Researcher: What surface does this minibinder cover?

Modeller: A patch of helices and loops, rich in methionines and acidic residues, on phosphoenolpyruvate--glycerone phosphotransferase from Bacillales. All structures and binding changes here are computed, not measured.

Researcher: The target sequence is: MAKVSIIVISHSKELADGIVDLVSQTKQEDVAIAAAGGTEDGEIGTSVDRITGAVESVTTEEGVLLLFDIGSALMNAEMALEMLPELEGRITIADAPLVEGAYIAAVEAGMGKTLEEVKKAAESAKEWKKIED

The starting binder is: NEEEEDDEGLSPEQRIKRIIQRLMRKIVMILIKFLLKLIKKKGSPALDKIIKRLEKLKKFIEKNPQLEISFYKDVLSYLKYAYKKYKAQ

Co-folded model of the target and the binder:
Amino acid sequence: MAKVSIIVISHSKELADGIVDLVSQTKQEDVAIAAAGGTEDGEIGTSVDRITGAVESVTTEEGVLLLFDIGSALMNAEMALEMLPELEGRITIADAPLVEGAYIAAVEAGMGKTLEEVKKAAESAKEWKKIED
Amino acid sequence: NEEEEDDEGLSPEQRIKRIIQRLMRKIVMILIKFLLKLIKKKGSPALDKIIKRLEKLKKFIEKNPQLEISFYKDVLSYLKYAYKKYKAQ
């Protein structure tokens, strides 16, 4: 029953939690998604410890996709990834819009897609237009 | 002297936070440089990824003087991890 898992990283705890809530309304039940927002103190920022904790809270057999918001969050995600060497080859970071990427990643994970396929699907959201001609 | 800082519109709390940010930046940079020297001297292939990360962190911090305190806390956590890996080699 293992599917690709998704971690939502944000400078805002409330934003990360909200995205997970939004995506959880429509995702397949066996797709794991977890939030890593804010600092340990509940302040604006990111936390490597919260990122690694979120990764440890989900299934990792089919891979883990990290999504992030802005600023230094990429650097924090990269540090977290390096501090999880047991997941080498099974954890990656997508360069995707956070909300749209998380939604599509969860859909594709629910379809049983591979980590690389889920990552590319999330990243494809960069090309989408929300407003029709 | 004092008027210029008061006239910038920063509260005393904001000024203290900036002082802390600058001090943490200095401490982190000293530790990164020291750890790079230490790890490069050993020269183990297992430490190559760590060397690359430390160099990237050094350059990123040099280019960004106004990083958040939480960022520097995370770098310190990574430096602790890096030192443990170094000792295990």

Do leucine 57 to glycine, phenylalanine 60 to valine and tyrosine 78 to asparagine leave the target bound more firmly?

Modeller: No, less firmly, by prediction. The original side chains cover the target's Met75, Met79 and Met83. Shrinking them probably removes that packing, though no reliable pose emerges.

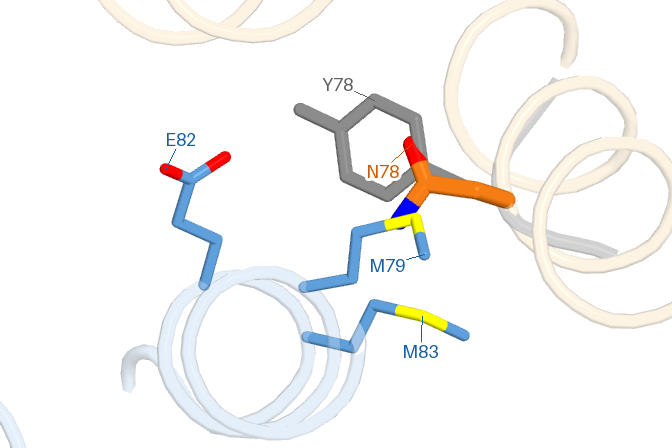
Tyrosine 78 (gray) to asparagine (orange), overlaid on the earlier pose, with target Met79, Glu82 and Met83 (blue). Here and below, any dashes link polar atoms that lie close in one sampled model; the discussion ignores those that don't recur across predictions.

Researcher: Do aspartate 74 to leucine and serine 77 to lysine make a weaker binder?

Modeller: Not weaker; predicted stronger, in fact. Leu74 gives up hydrogen bonds but packs against the target's Val48, Asn76 and Met79, while Lys77 adds a salt bridge to target Asp49. Either could be responsible. This becomes the parent, the best design so far, on which further substitutions build.

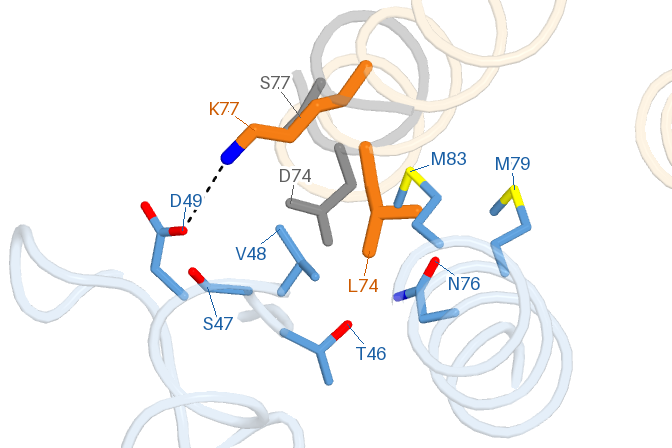
Aspartate 74 to leucine and serine 77 to lysine, with target Val48, Asp49, Asn76 and Met79.

Researcher: Would skipping arginine 53 to tyrosine with leucine 67 to glutamine mean missing a better binder?

Modeller: No, predicted binding declines sharply, and the pose is uncertain. Arg53 pairs with the target's Glu78 and Glu82, whereas Leu67 only grazes target Ser72, so the lost charge is the likelier cause.

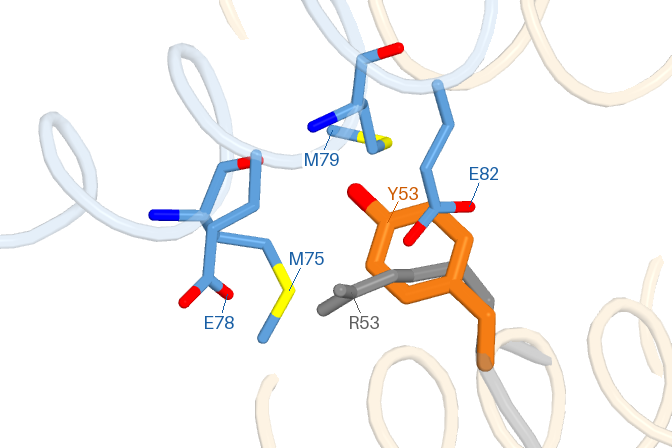
Arginine 53 to tyrosine, overlaid on the parent's pose, with target Glu78 and Glu82.

Researcher: Does leucine 74 to glutamate hold the target more firmly than the parent does?

Modeller: Yes, more firmly in the model. Glu74 restores a hydrogen bond to the target's Val48 backbone, which may outweigh sitting near the like charge of target Glu40. This is the new parent.

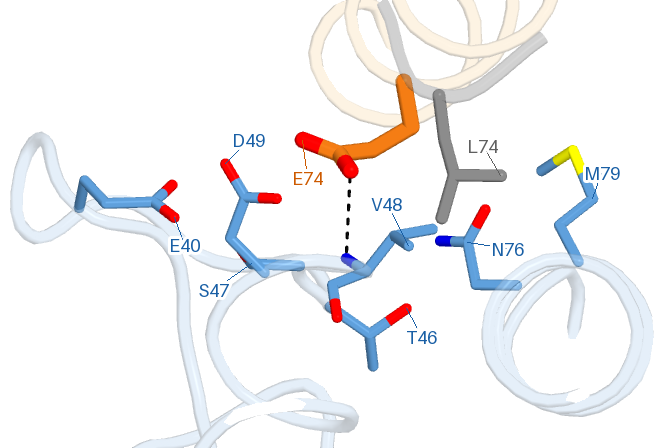
Leucine 74 to glutamate, with target Glu40, Ser47, Val48 and Asn76.

Researcher: Does phenylalanine 60 to leucine weaken the binder?

Modeller: Yes, it is predicted to be much weaker. The ring lies against the target's Ser72 and Met75, while leucine keeps only Met75, suggesting that this spot needs a broad side chain as well as an oily one.

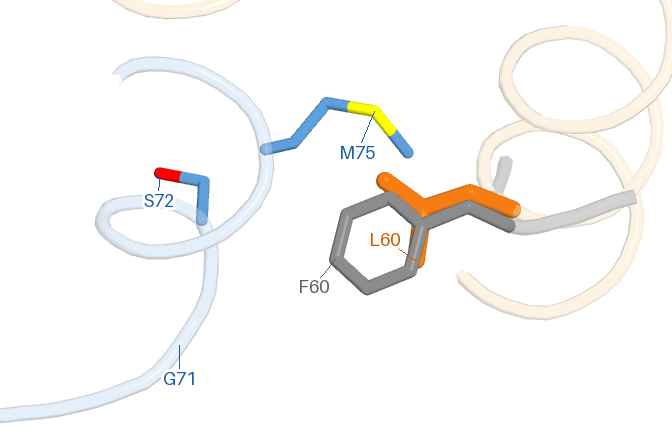
Phenylalanine 60 to leucine, with target Ser72 and Met75.

Researcher: If I drop glutamate 68 to leucine, do I miss a better binder?

Modeller: No, computed binding falls steeply. From a binder loop, Glu68 hydrogen-bonds to the target's His11 and Ser72. Leucine's side chain cannot, which may explain why no dependable pose remains.

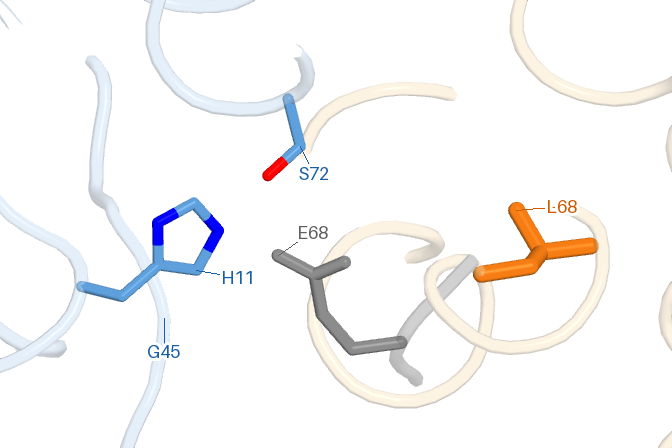
Glutamate 68 to leucine, with target His11 and Ser72.

Researcher: Do leucine 57 to lysine and tyrosine 78 to phenylalanine give a firmer hold?

Modeller: No, a far looser one is predicted, with no trustworthy pose. Lysine puts a charge where leucine meets the target's Met75 and Met79, and phenylalanine lacks the hydroxyl that bonds to target Glu82. Both could hurt.

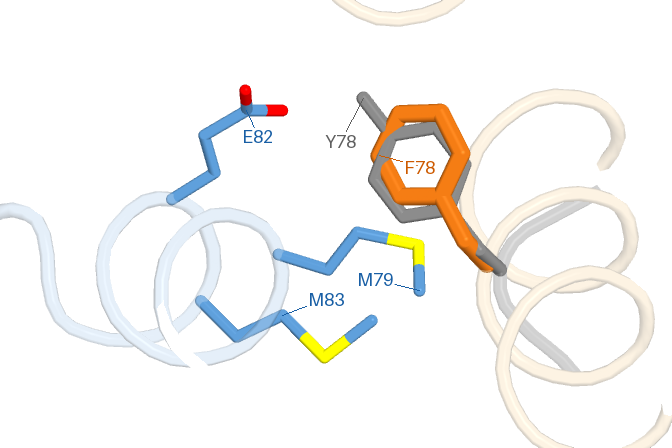
Tyrosine 78 to phenylalanine, overlaid on the parent's pose, with target Met79, Glu82 and Met83.

Researcher: Is the binder weaker with leucine 57 to phenylalanine, phenylalanine 60 to tyrosine and glutamate 74 to aspartate?

Modeller: Yes, weaker as modelled. Both rings keep their predecessors' partners, and Tyr60 and Asp74 add hydrogen bonds. Binder Arg53 loses touch with target Met79, but the contacts don't clearly explain the decline.

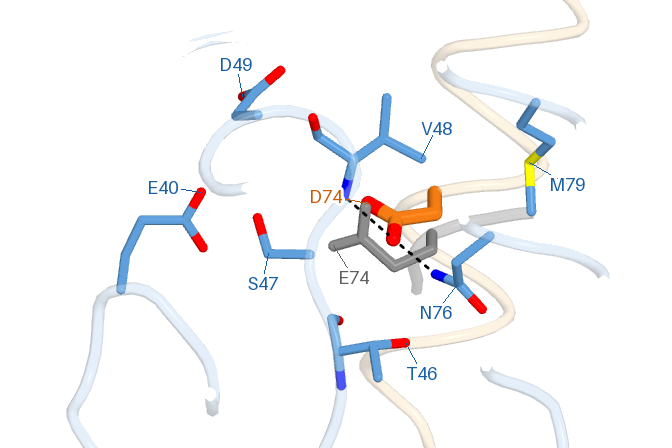
Glutamate 74 to aspartate, with target Ser47, Val48 and Asn76.

Researcher: Would omitting lysine 49 to aspartate cost me a better design?

Modeller: No, expected binding declines. The binder loses its salt bridge to target Glu88, and the short aspartate only brushes target Glu82. A negative charge probably suits this acidic edge poorly.

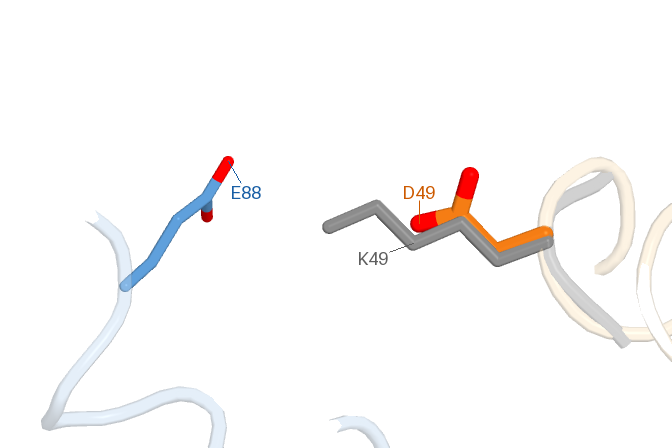
Lysine 49 to aspartate, with target Glu88.

Researcher: Do aspartate 48 to asparagine, glutamate 74 to asparagine and tyrosine 81 to tryptophan leave the target bound more firmly?

Modeller: Yes, far more firmly, by prediction, and all three enter the parent. Asn74 hydrogen-bonds to the target's Asn76 and the backbone of its Thr46 and Val48, with no charge to repel its Glu40. Trp81 loses a backbone hydrogen bond but lies across target Glu82 and Met83. Binder Asn48 makes no lasting contact. The substitutions arrive together, so none earns sole credit.

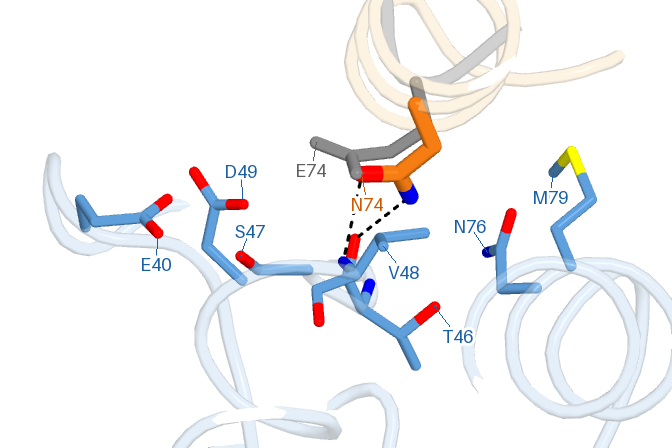
Glutamate 74 to asparagine, with target Glu40, Thr46, Val48 and Asn76.

Researcher: Do leucine 67 to histidine, serine 70 to asparagine and lysine 77 to asparagine weaken binding?

Modeller: Yes, the prediction is weaker. His67 has no stable partner, and Asn70 gains a hydrogen bond to the target's Thr46 backbone. Asn77 reduces the salt bridge with target Asp49 to a hydrogen bond, plausibly the main cost.

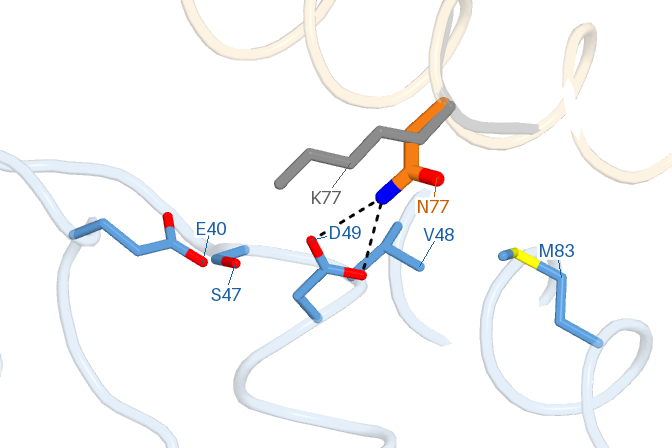
Lysine 77 to asparagine, with target Asp49.

Researcher: Suppose I drop the design with lysine 17 to histidine, lysine 49 to arginine and serine 70 to tyrosine. Do I miss an improvement?

Modeller: No, modelled binding declines. Arg49 keeps the bridge to target Glu88 and Tyr70 hydrogen-bonds to target Glu40, but His17 loses the bridge to target Glu43, perhaps outweighing that gain.

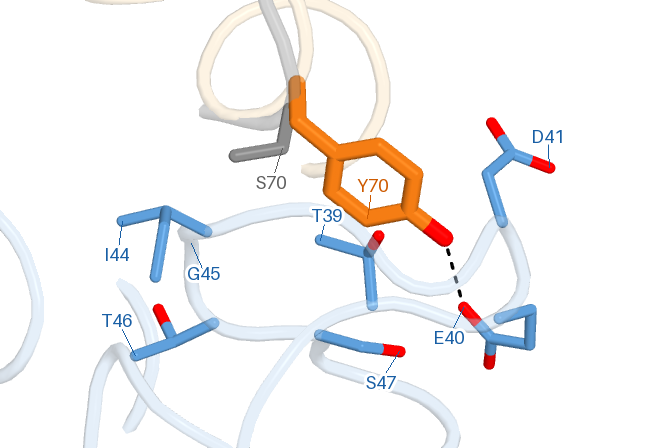
Serine 70 to tyrosine, with target Thr39, Glu40 and Ser47.

Researcher: Is the hold firmer with arginine 53 to tyrosine, phenylalanine 60 to leucine and tyrosine 78 to isoleucine?

Modeller: No, much less firm in the prediction, and the pose is unresolved. Leu60 is damaging by itself, and the other substitutions probably add to that by removing polar contacts with the target's Glu78 and Glu82.

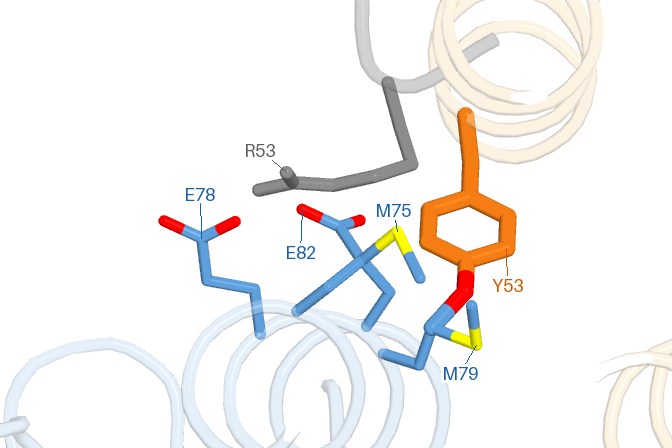
Arginine 53 to tyrosine, with target Met75, Glu78 and Glu82.

Researcher: Does tryptophan 81 to arginine make a weaker binder?

Modeller: Yes, far weaker as computed. Arginine still touches target Met83 but loses the packing against target Glu82 and forms no salt bridge with it. A broad ring seems more useful here than a positive charge.

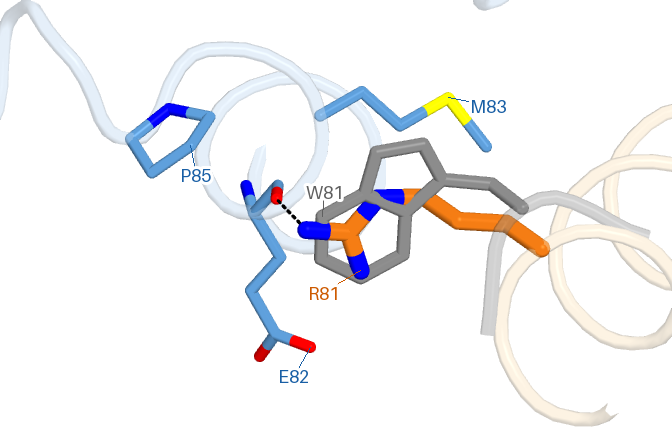
Tryptophan 81 to arginine, with target Glu82 and Met83.

Researcher: Would leaving out arginine 53 to lysine mean missing a better binder?

Modeller: No, predicted binding drops. Lysine keeps the bridge to the target's Glu78 but loses the one to its Glu82 and the contact with its Met75. Arginine's wider charged group apparently spans both acids better.

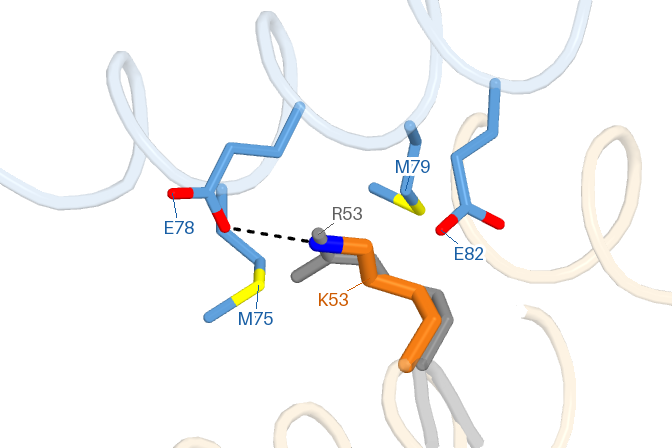
Arginine 53 to lysine, with target Met75, Glu78 and Glu82.

Researcher: Do arginine 53 to alanine and phenylalanine 60 to tyrosine tighten the hold?

Modeller: No, the modelled hold loosens. Ala53 forfeits both salt bridges. Tyr60 keeps the ring packing and hydrogen-bonds to the target's Ser72 backbone, seemingly without making up the loss.

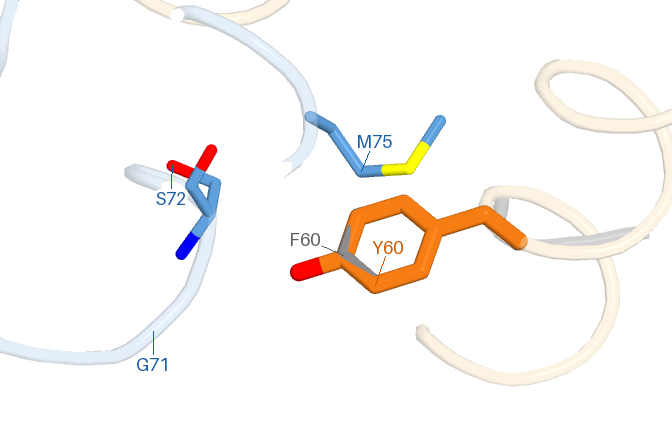
Phenylalanine 60 to tyrosine, with target Ser72 and Met75.

Researcher: Is binding weaker with arginine 53 to lysine plus glutamate 68 to leucine?

Modeller: Yes, much weaker by prediction, with no convincing pose. Each hurts separately, Leu68 more severely, so losing the hydrogen bonds to the target's His11 and Ser72 probably dominates.

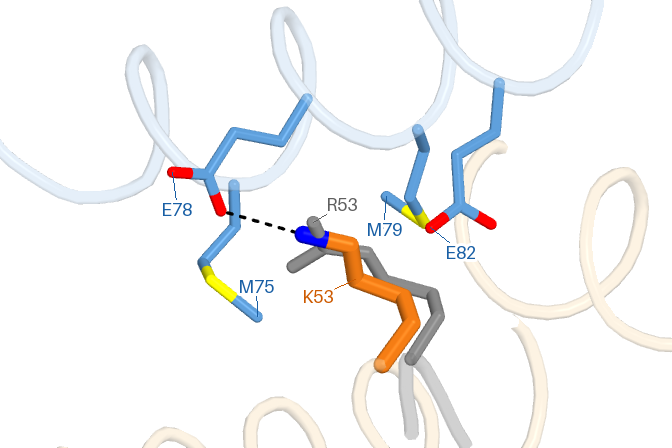
Arginine 53 to lysine, with target Glu78, Met79 and Glu82.

Researcher: Would I miss a better binder by dropping leucine 57 to phenylalanine with lysine 77 to arginine?

Modeller: No, computed binding declines. Phe57 still meets the target's Met75 and Met79, and Arg77 keeps the bridge to target Asp49 while reaching target Met83. The contacts leave this result unexplained.

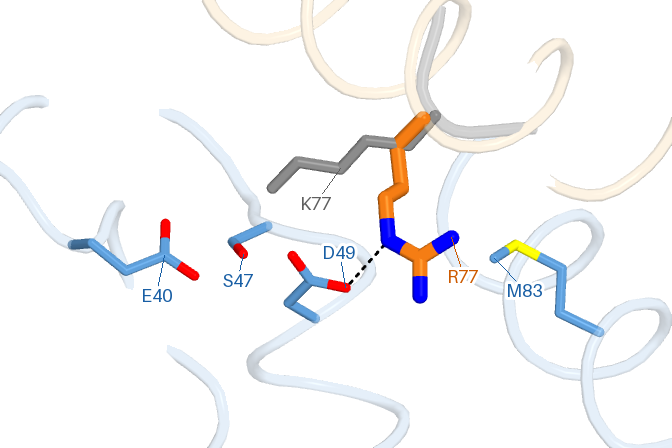
Lysine 77 to arginine, with target Asp49 and Met83.

Researcher: Which design ranks highest overall?

Modeller: The one carrying Asn48, Asn74, Lys77 and Trp81. It is predicted to bind far better than the start, with a confidently modelled interface. Its sequence is: NEEEEDDEGLSPEQRIKRIIQRLMRKIVMILIKFLLKLIKKKGSPALNKIIKRLEKLKKFIEKNPQLEISFYKNVLKYLKWAYKKYKAQ

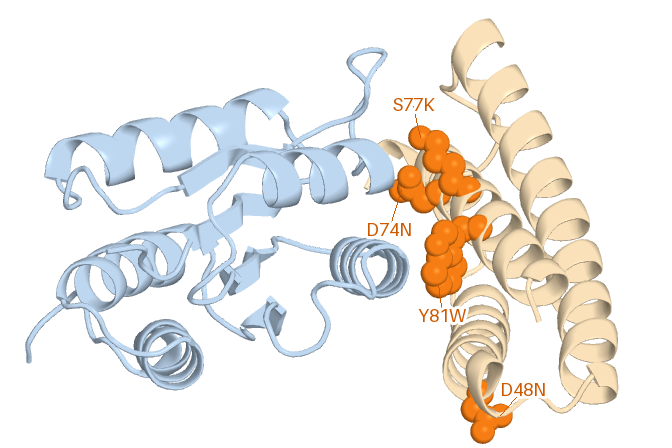
The final complex, with the target pale blue, the binder pale orange and side chains that differ from the start as orange spheres.

Researcher: What does this target want from a binder?

Modeller: The predictions favor hydrophobic cover for the target's Met75, Met79 and Met83, supplied by Leu57 and Phe60 on the binder's second helix and Phe71, Val75, Tyr78 and Trp81 on its third. The evidence for rings is clearest at positions 60 and 81.

Around that core, they favor positive side chains facing the target's acids: binder Arg53 and Lys49, with less direct support for Lys17, Lys56 and Lys77. They also favor hydrogen bonding from binder Glu68 and position 74, where the best design has a neutral asparagine.

They argue against leucine at binder position 60 or 68, arginine at 81, an acid at 49 and replacing Arg53, even with lysine. Extra contacts alone do not ensure better predicted binding.